User: The target is a CENP-V/GFA domain-containing protein from Phanerochaetaceae.

Target sequence: MSSKVSSDSWTGPPKWPEDAEIKEYAGGCHCKKFRFKFTHPIFENGGMKVTTCNCSICNQHGLYNIYVPQSRFELTSGSEDEMSKYQLAGKPSTHRFCPNCGSNMIVRWGDLVVVNVRAVDDIDVKGLDFFHLDGRNLF

Starting nanobody, numbered sequentially along the chain: EVQLVESGGGLVQTGGSLRLSCTASGSLDSFMAMGWYRQVPGTQYELVAGILFDDYAKYEDSVKGRFTISRDNAKNTLYLQMNSLKPEDTGMYYCAGIRWYTGEQSWGQGTQVTVSS

Predicted complex (target, then binder):
């Protein structure tokens, strides 16, 4: 069942539009050691914007971010303990990537899983709408 | 869409305290980040304190240890507790928020803080 998930009482953060069309997505690293699925408002083809950030780590990794509540994210192959991790000292987020192929898949941030859209199946990144966050000047 | 309104500014003597409030017309969960900015006329806005949705906070160096940013999601209100105020803290203080996904910014109209010597 990869089309529509049941509506639920997700209230935030992030607060999603009440009328958003929710879709199930799948993805993973290039070598497929890790696979995942999640639900999120449609973000391709005129949907929700995908966030880029000019802070140094997001810029160097080329991250295309969407924000997924932990309750809506599930690994379907591999475990998070098997992923490599990188966390800057004093920063709240933890980057998780595949130790075999190097794919940057997710960032843990509070109760959110920040998913790198580059790791999501069947997404044409040229067709995405972006918001370019000035994260360097945010903090 | 979400409106922000500041209150709590005023005139205070050096060494005094004020608490600024920023009430939103909707849920603070609409914002990835919020902050307090200040401006002396003729200058650029200066970030005083910022807070992320997960309560990670950052302060401008001159206010560290004196100011505390916080929020109450149940009341849709962002706060700035300002202690040990100095004349250089004088300025117009603005509440601002940045929405998830779109980056749309919401700004209040400001509240004046004046610290007399």
């Amino acid at each position: 069942m990869s089309s529509k998930v049941s509506s639920d009482s997700w209230t935030g953060p992030p607060k999603w539009p009440e009328d958003a069309e929710i879709k199930e997505y799948a993805g993973g690293c290039h070598c497929k050691k890790f696979r995942f699925k999640f639900t999120h408002p449609i973000f391709e083809n005129g949907g929700m914007k995908v966030t880029t950030c000019n802070c140094s780590i997001c810029n160097q990794h080329g991250l295309y971010n969407i924000y997924v509540p932990q309750s809506r994210f599930e690994l379907t192959s591999g475990s998070e303990d098997e992923m490599s991790k990188y966390q800057l000292a004093g920063k709240p987020s933890t980057h998780r990537f595949c130790p075999n192929c190097g794919s940057n898949m997710i960032v843990r941030w509070g109760d959110l899983v920040v998913v790198n859209v580059r790791a999501v199946d069947d997404i044409d990144v040229k067709g995405l709408d972006f918001f370019h966050l000035d994260g360097r000047n945010l903090f | 869409e979400v409106q922000l309104v500041e209150s709590g500014g005023g005139l205070v003597q050096t060494g005094g305290s004020l608490r600024l409030s920023c009430t939103a017309s909707g849920s603070l969960d609409s914002f990835m980040a919020m902050g307090w900015y200040r401006q002396v006329p003729g200058t650029q806005y200066e970030l005083v304190a910022g807070i992320l949705f997960d309560d990670y906070a950052k302060y401008e160096d001159s206010v560290k240890g004196r100011f505390t940013i916080s929020r109450d999601n149940a009341k849709n209100t962002l706060y700035l507790q300002m202690n040990s105020l100095k004349p250089e803290d004088t300025g117009m203080y603005y509440c601002a928020g940045i929405r998830w996904y779109t980056g749309e910014q919401s700004w209040g109209q400001g509240t004046q803080v004046t610290v007399s010597s």

Model: All structures and outcomes here are computed predictions for the binding interface, not measurements.

User: The binder's Ile98, in CDR3, grazes the target's Leu138. How does the I98L mutant compare with the starting design in affinity?

Model: It is predicted to outperform it and becomes the running best. Leu98 lightly touches both Leu133 and Leu138 of the target. Moving the branch away from the backbone may suit this hydrophobic patch.

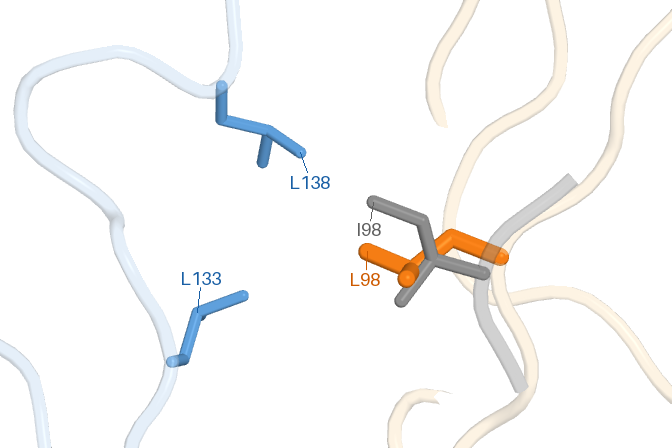
I98L beside the target's Leu133 and Leu138, with the old side chain gray, the new one orange and target residues blue. Each close-up shows one of several predicted models, with close polar atoms joined by dashes; only those that persist from model to model count as bonds in the text.

User: The binder's Ser30, Tyr56 and Thr102 brush the target's Lys15, Gly90 and Phe131, respectively. What happens to binding with S30D, Y56H and T102I?

Model: Predicted binding decreases. The new residues keep those faint contacts, but the binder's Tyr101 loses its packing and hydrogen bond with the target's Trp16. That may be the cost, though no single edit can be blamed.

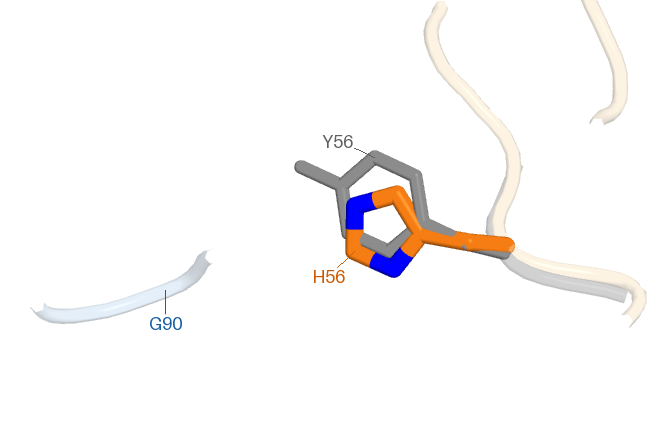
Y56H near the target's Gly90.

User: The binder's Gly50, in CDR2, just reaches the target's Phe139. What's the binding outcome of G50K?

Model: A large predicted reduction, with no reliable bound arrangement. There is probably little room here for a long, charged side chain.

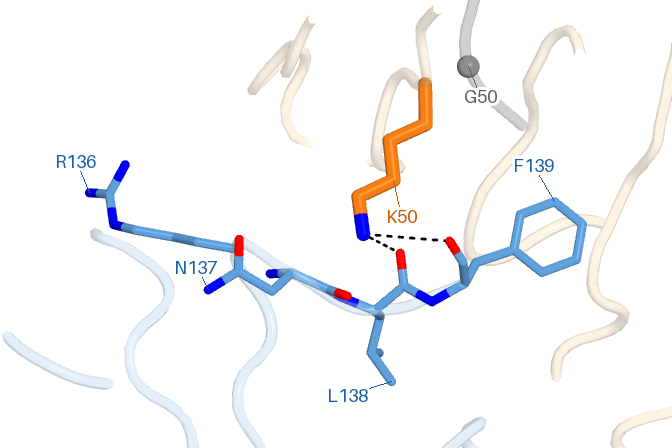
G50K near the target's Arg136, Asn137, Leu138 and Phe139.

User: The binder's Ser30, Gly50 and Gly103 skim the target's Lys15, Phe139 and Phe131, respectively. How does a mutant with S30R, G50L and G103E compare?

Model: It is predicted to fall far short of the running best. Arg30 grazes the target's Pro14, Leu50 rests on Leu138 and Glu103 on Phe131. However, the binder's Ala33 leaves the target's Phe139, and its Asp29 loses Gly12 and a backbone hydrogen bond to Lys15. Crowding at position 50 would fit the G50K result, but the edits are not separated.

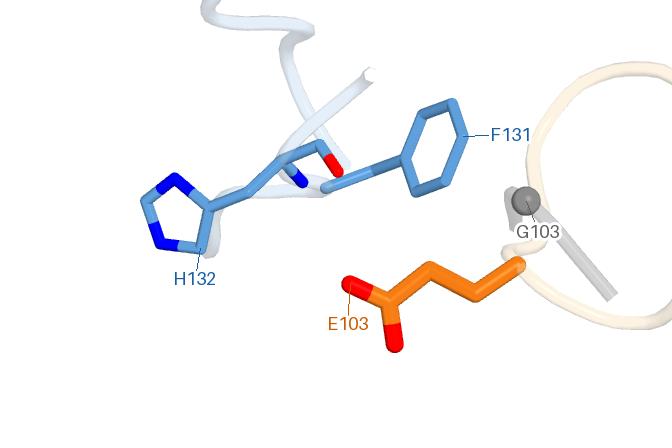
G103E beside the target's Phe131 and His132.

User: The binder's Asp54, in CDR2, hydrogen-bonds to the target's Trp109. What does D54K do to binding?

Model: Modelled binding drops sharply. Lys54 finds no stable partner and the binder shifts. Its Asp55 takes over the bond to Trp109, while its Asp29 loses the target's Gly12, Pro13 and Lys15. Lysine cannot accept a hydrogen bond from tryptophan as aspartate can, which likely unsettles the fit.

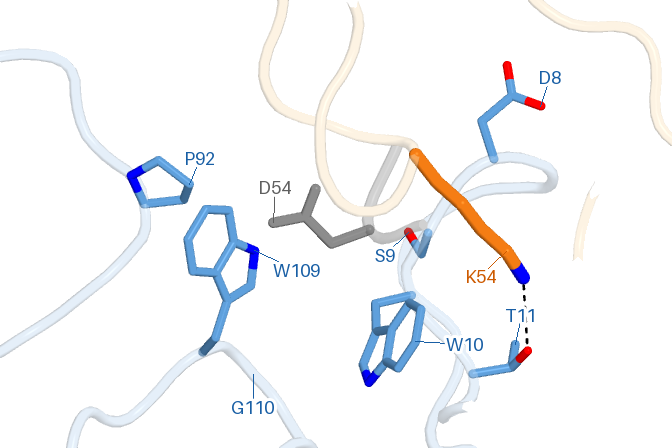
D54K with target residues including Trp10, Pro92, Trp109 and Gly110.

User: The binder's Met34 grazes the target's Phe139, and its Trp100 lies against Pro13, Pro14, Tyr67, Trp109 and Leu112. Its Tyr101 contacts the target's Pro14, Trp16, His40, Met48 and Tyr67, hydrogen-bonding to Trp16, His40 and the Tyr67 backbone. What's the outcome of M34I, W100I and Y101K?

Model: A large reduction in predicted binding, and no dependable pose. Removing two aromatic rings from CDR3 probably strips away much of the packing, though this mutant cannot apportion the loss.

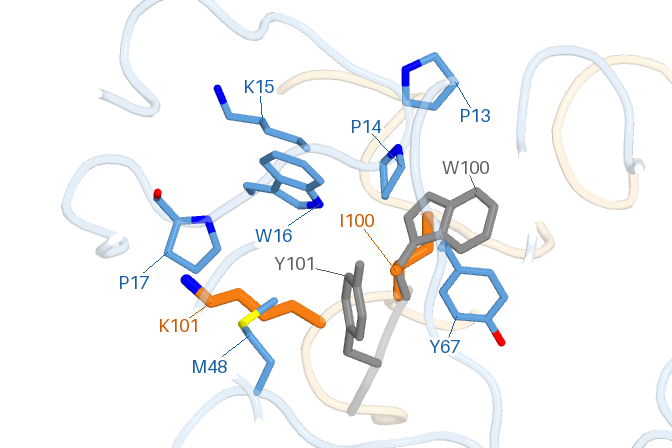
Y101K and W100I, laid onto the earlier pose, near the target's Pro13, Pro14, Trp16, Met48 and Tyr67.

User: The binder's Thr102 only brushes the target's Phe131. How does T102F compare with the running best?

Model: Its expected affinity is far lower. Phe102 still only brushes Phe131, and two hydrogen bonds vanish: binder Asp29 to target Lys15, and binder Lys58 to the target's Phe139 backbone. A bulkier hydrophobic residue may disturb the loop, but the local contacts don't explain so large a loss.

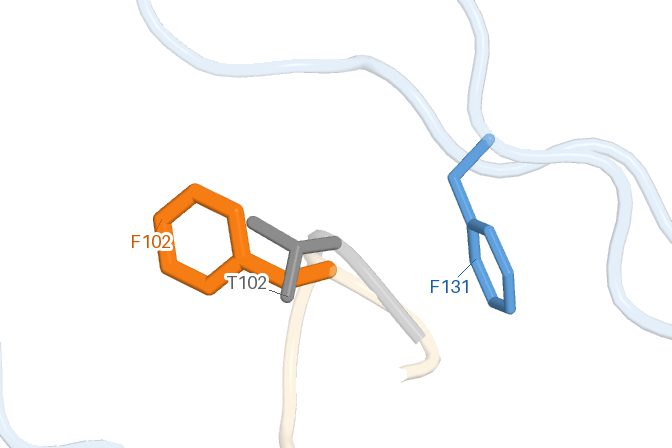
T102F beside the target's Phe131.

User: The binder's Tyr101 packs and hydrogen-bonds among the target's Pro14, Trp16, His40, Met48 and Tyr67. What happens with Y101G alone?

Model: Predicted binding decreases greatly. Gly101 retains only slight contact, with the target's Lys49 and Phe131. Losing the ring likely leaves this pocket empty, and glycine may also loosen CDR3.

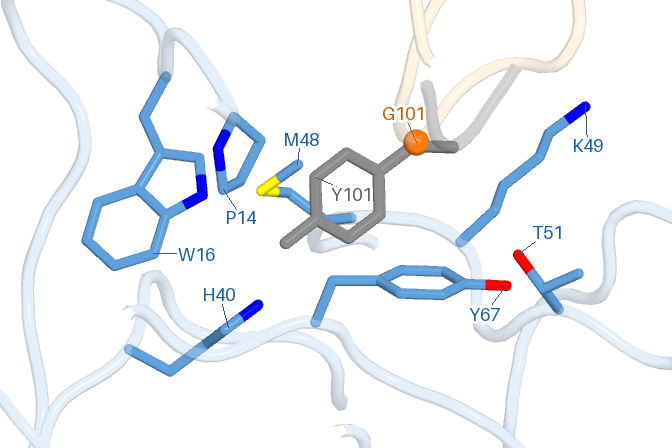
Y101G among target residues including Pro14, Trp16, His40, Met48 and Tyr67.

User: In the binder, Leu52 rests on the target's Trp109 and Phe139, Tyr56 skims Gly90, and Lys58 lies against Phe139 and hydrogen-bonds to its backbone. What's the outcome of L52P, Y56N and K58D?

Model: A steep predicted reduction, with no trustworthy placement on the target. Proline could distort CDR2, and aspartate cannot donate lysine's hydrogen bond. Their separate effects are unknown.

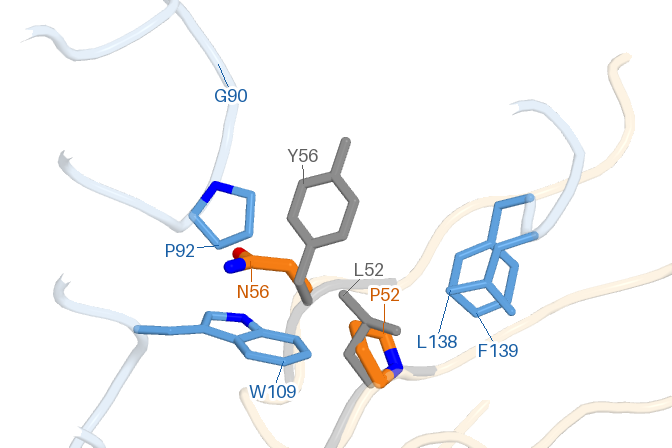
Y56N and L52P, laid onto the earlier pose, near the target's Gly90, Pro92, Trp109 and Phe139.

User: The binder's Trp100 sits among the target's Pro13, Pro14, Tyr67, Trp109 and Leu112. How does W100M alone compare?

Model: It is predicted to fall well below the running best, and no convincing complex emerges. Methionine is hydrophobic too, so these prolines and aromatics seem to need a broad, flat ring.

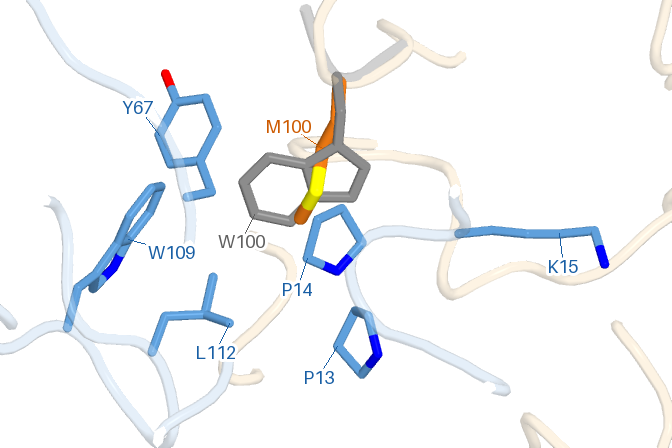
W100M, laid onto the earlier pose, near the target's Pro13, Pro14, Tyr67, Trp109 and Leu112.

User: The binder's Phe53, in CDR2, nestles against the target's Pro13, Trp109 and Leu112. What happens to binding with F53Y?

Model: Predicted binding increases, and this mutant becomes the running best. Tyr53 keeps the packing and adds hydrogen bonds to the target's backbone at Trp109, Asp111 and Leu112. The binder's Asp54 also settles against Trp109. The hydroxyl apparently satisfies polar groups in this loop without displacing the ring.

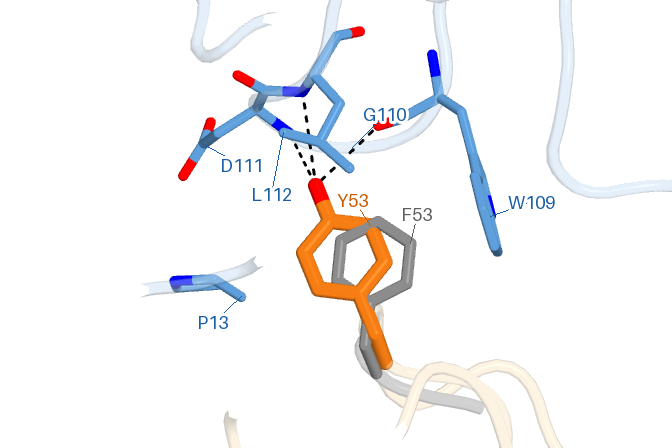
F53Y beside the target's Pro13, Trp109, Asp111 and Leu112.

User: With the binder's Tyr53 making that packing and those backbone bonds, what's the outcome of Y53M?

Model: A large computed reduction. Met53 lies against the target's Trp10 instead, and the binder shifts. Its Tyr56 gains a hydrogen bond to the target's Lys91, but its Asp29 loses Gly12, Pro13 and Lys15. Both ring and hydroxyl probably help hold the binder in register.

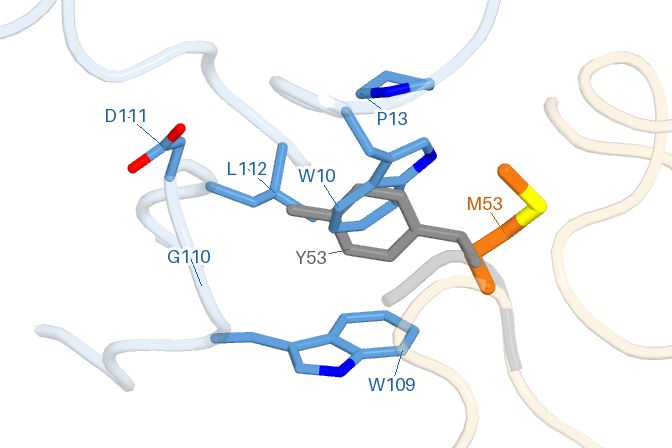
Y53M with the target's Trp10, Pro13, Trp109, Asp111 and Leu112.

User: The binder's Tyr101 still occupies its pocket, hydrogen-bonding to the target's Trp16, His40 and Tyr67. How does Y101M compare?

Model: It is predicted to trail the running best by a wide margin. Met101 touches the target's Pro14, Met48 and Tyr67 but makes none of those bonds. Together with Y101G, this suggests that partial hydrophobic filling cannot replace a polar aromatic side chain.

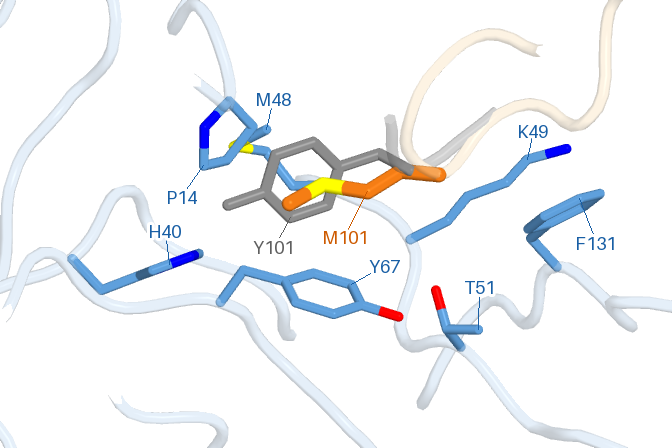
Y101M among target residues including Pro14, His40, Met48 and Tyr67.

User: The binder's Ser30 grazes the target's Lys15, its Leu52 rests on Trp109 and Phe139, and its Gly103 skims Phe131. What happens with S30D, L52E and G103N?

Model: Modelled binding increases, so all three edits join the running best. Asn103 lies against the target's Phe131, Leu133 and Asp134 and hydrogen-bonds to the backbone of His132 and Asp134. Asp30 still grazes the target's Lys15, and Glu52 only brushes Lys91 and Trp109.

The binder's Tyr53 now packs against and hydrogen-bonds to the target's Asp111 but loses its bond to Trp109, while the binder's Asp29 gives up Gly12 and Lys15. The amide of Asn103, pairing with target backbone, is a plausible source of the gain, but no mutant isolates it.

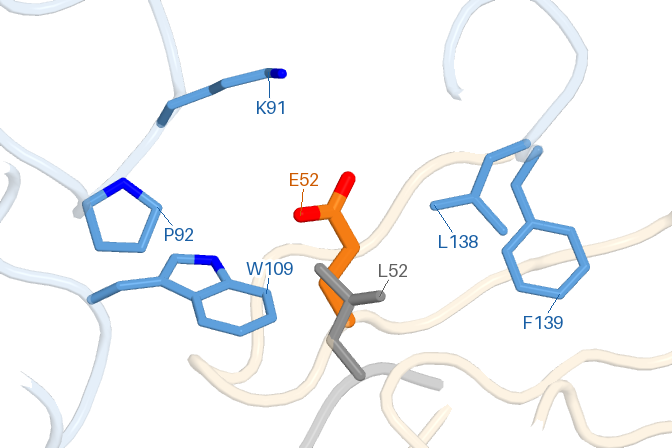
L52E near the target's Lys91, Pro92, Trp109 and Phe139.

User: The binder's Tyr53 now contacts the target's Pro13, Trp109, Asp111 and Leu112, with a hydrogen bond to Asp111. What's the outcome of Y53W?

Model: A large predicted reduction, with no credible bound pose. Tryptophan lacks the hydroxyl and is probably too wide for a site that accommodates phenylalanine and tyrosine.

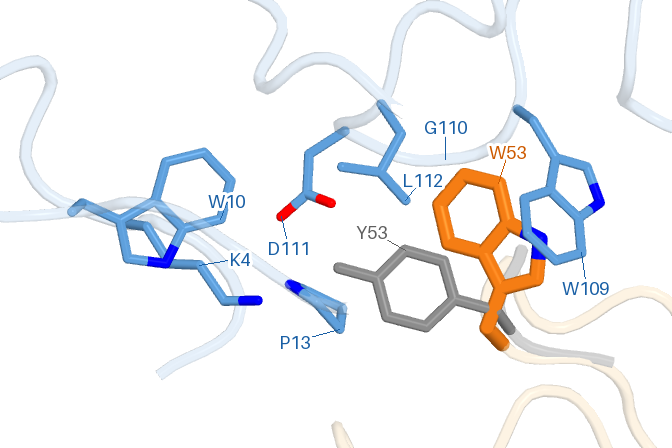
Y53W, laid onto the earlier pose, near the target's Trp10, Pro13, Trp109, Asp111 and Leu112.

User: Which design is best overall, and what does this target want?

Model: The best carries S30D, L52E, F53Y, I98L and G103N. It has a confidently modelled interface and is predicted to bind far better than the start.

Final sequence: EVQLVESGGGLVQTGGSLRLSCTASGSLDDFMAMGWYRQVPGTQYELVAGIEYDDYAKYEDSVKGRFTISRDNAKNTLYLQMNSLKPEDTGMYYCAGLRWYTNEQSWGQGTQVTVSS

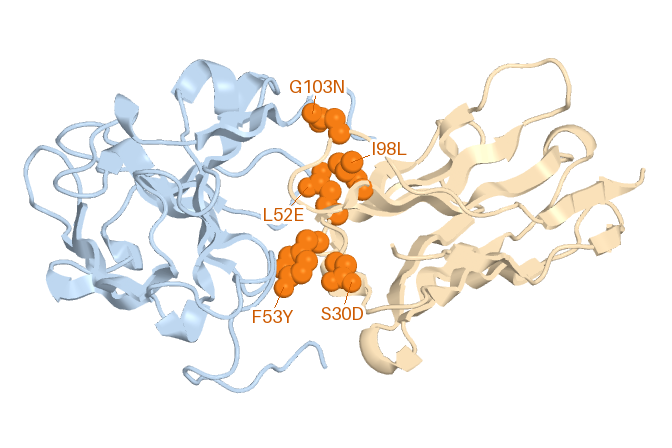
The final complex, with the target pale blue, the binder pale orange and side chains that differ from the start as orange spheres.

The predictions favor three aromatic anchors on the binder. Tyr53 combines packing on the target's Pro13, Trp109 and Leu112 with a hydrogen bond to Asp111. Trp100 spreads across the target's Pro13, Pro14, Tyr67 and Trp109. Tyr101 ends up against the target's Pro14, Met48, Lys49 and Phe131 without its earlier hydrogen bonds, so its ring may matter most.

Around these, they favor the binder's Asp54 as an acceptor for the target's Trp109, Lys58 as a donor to the Phe139 backbone, and Leu98 against Leu138. Asn103 appears to suit the target's backbone at His132 and Asp134, though it arrives only together with Asp30 and Glu52.

They disfavor methionine at any of the three anchors, glycine at 101, tryptophan at 53, lysine at 54, phenylalanine at 102 and, probably, any large side chain in place of the binder's Gly50.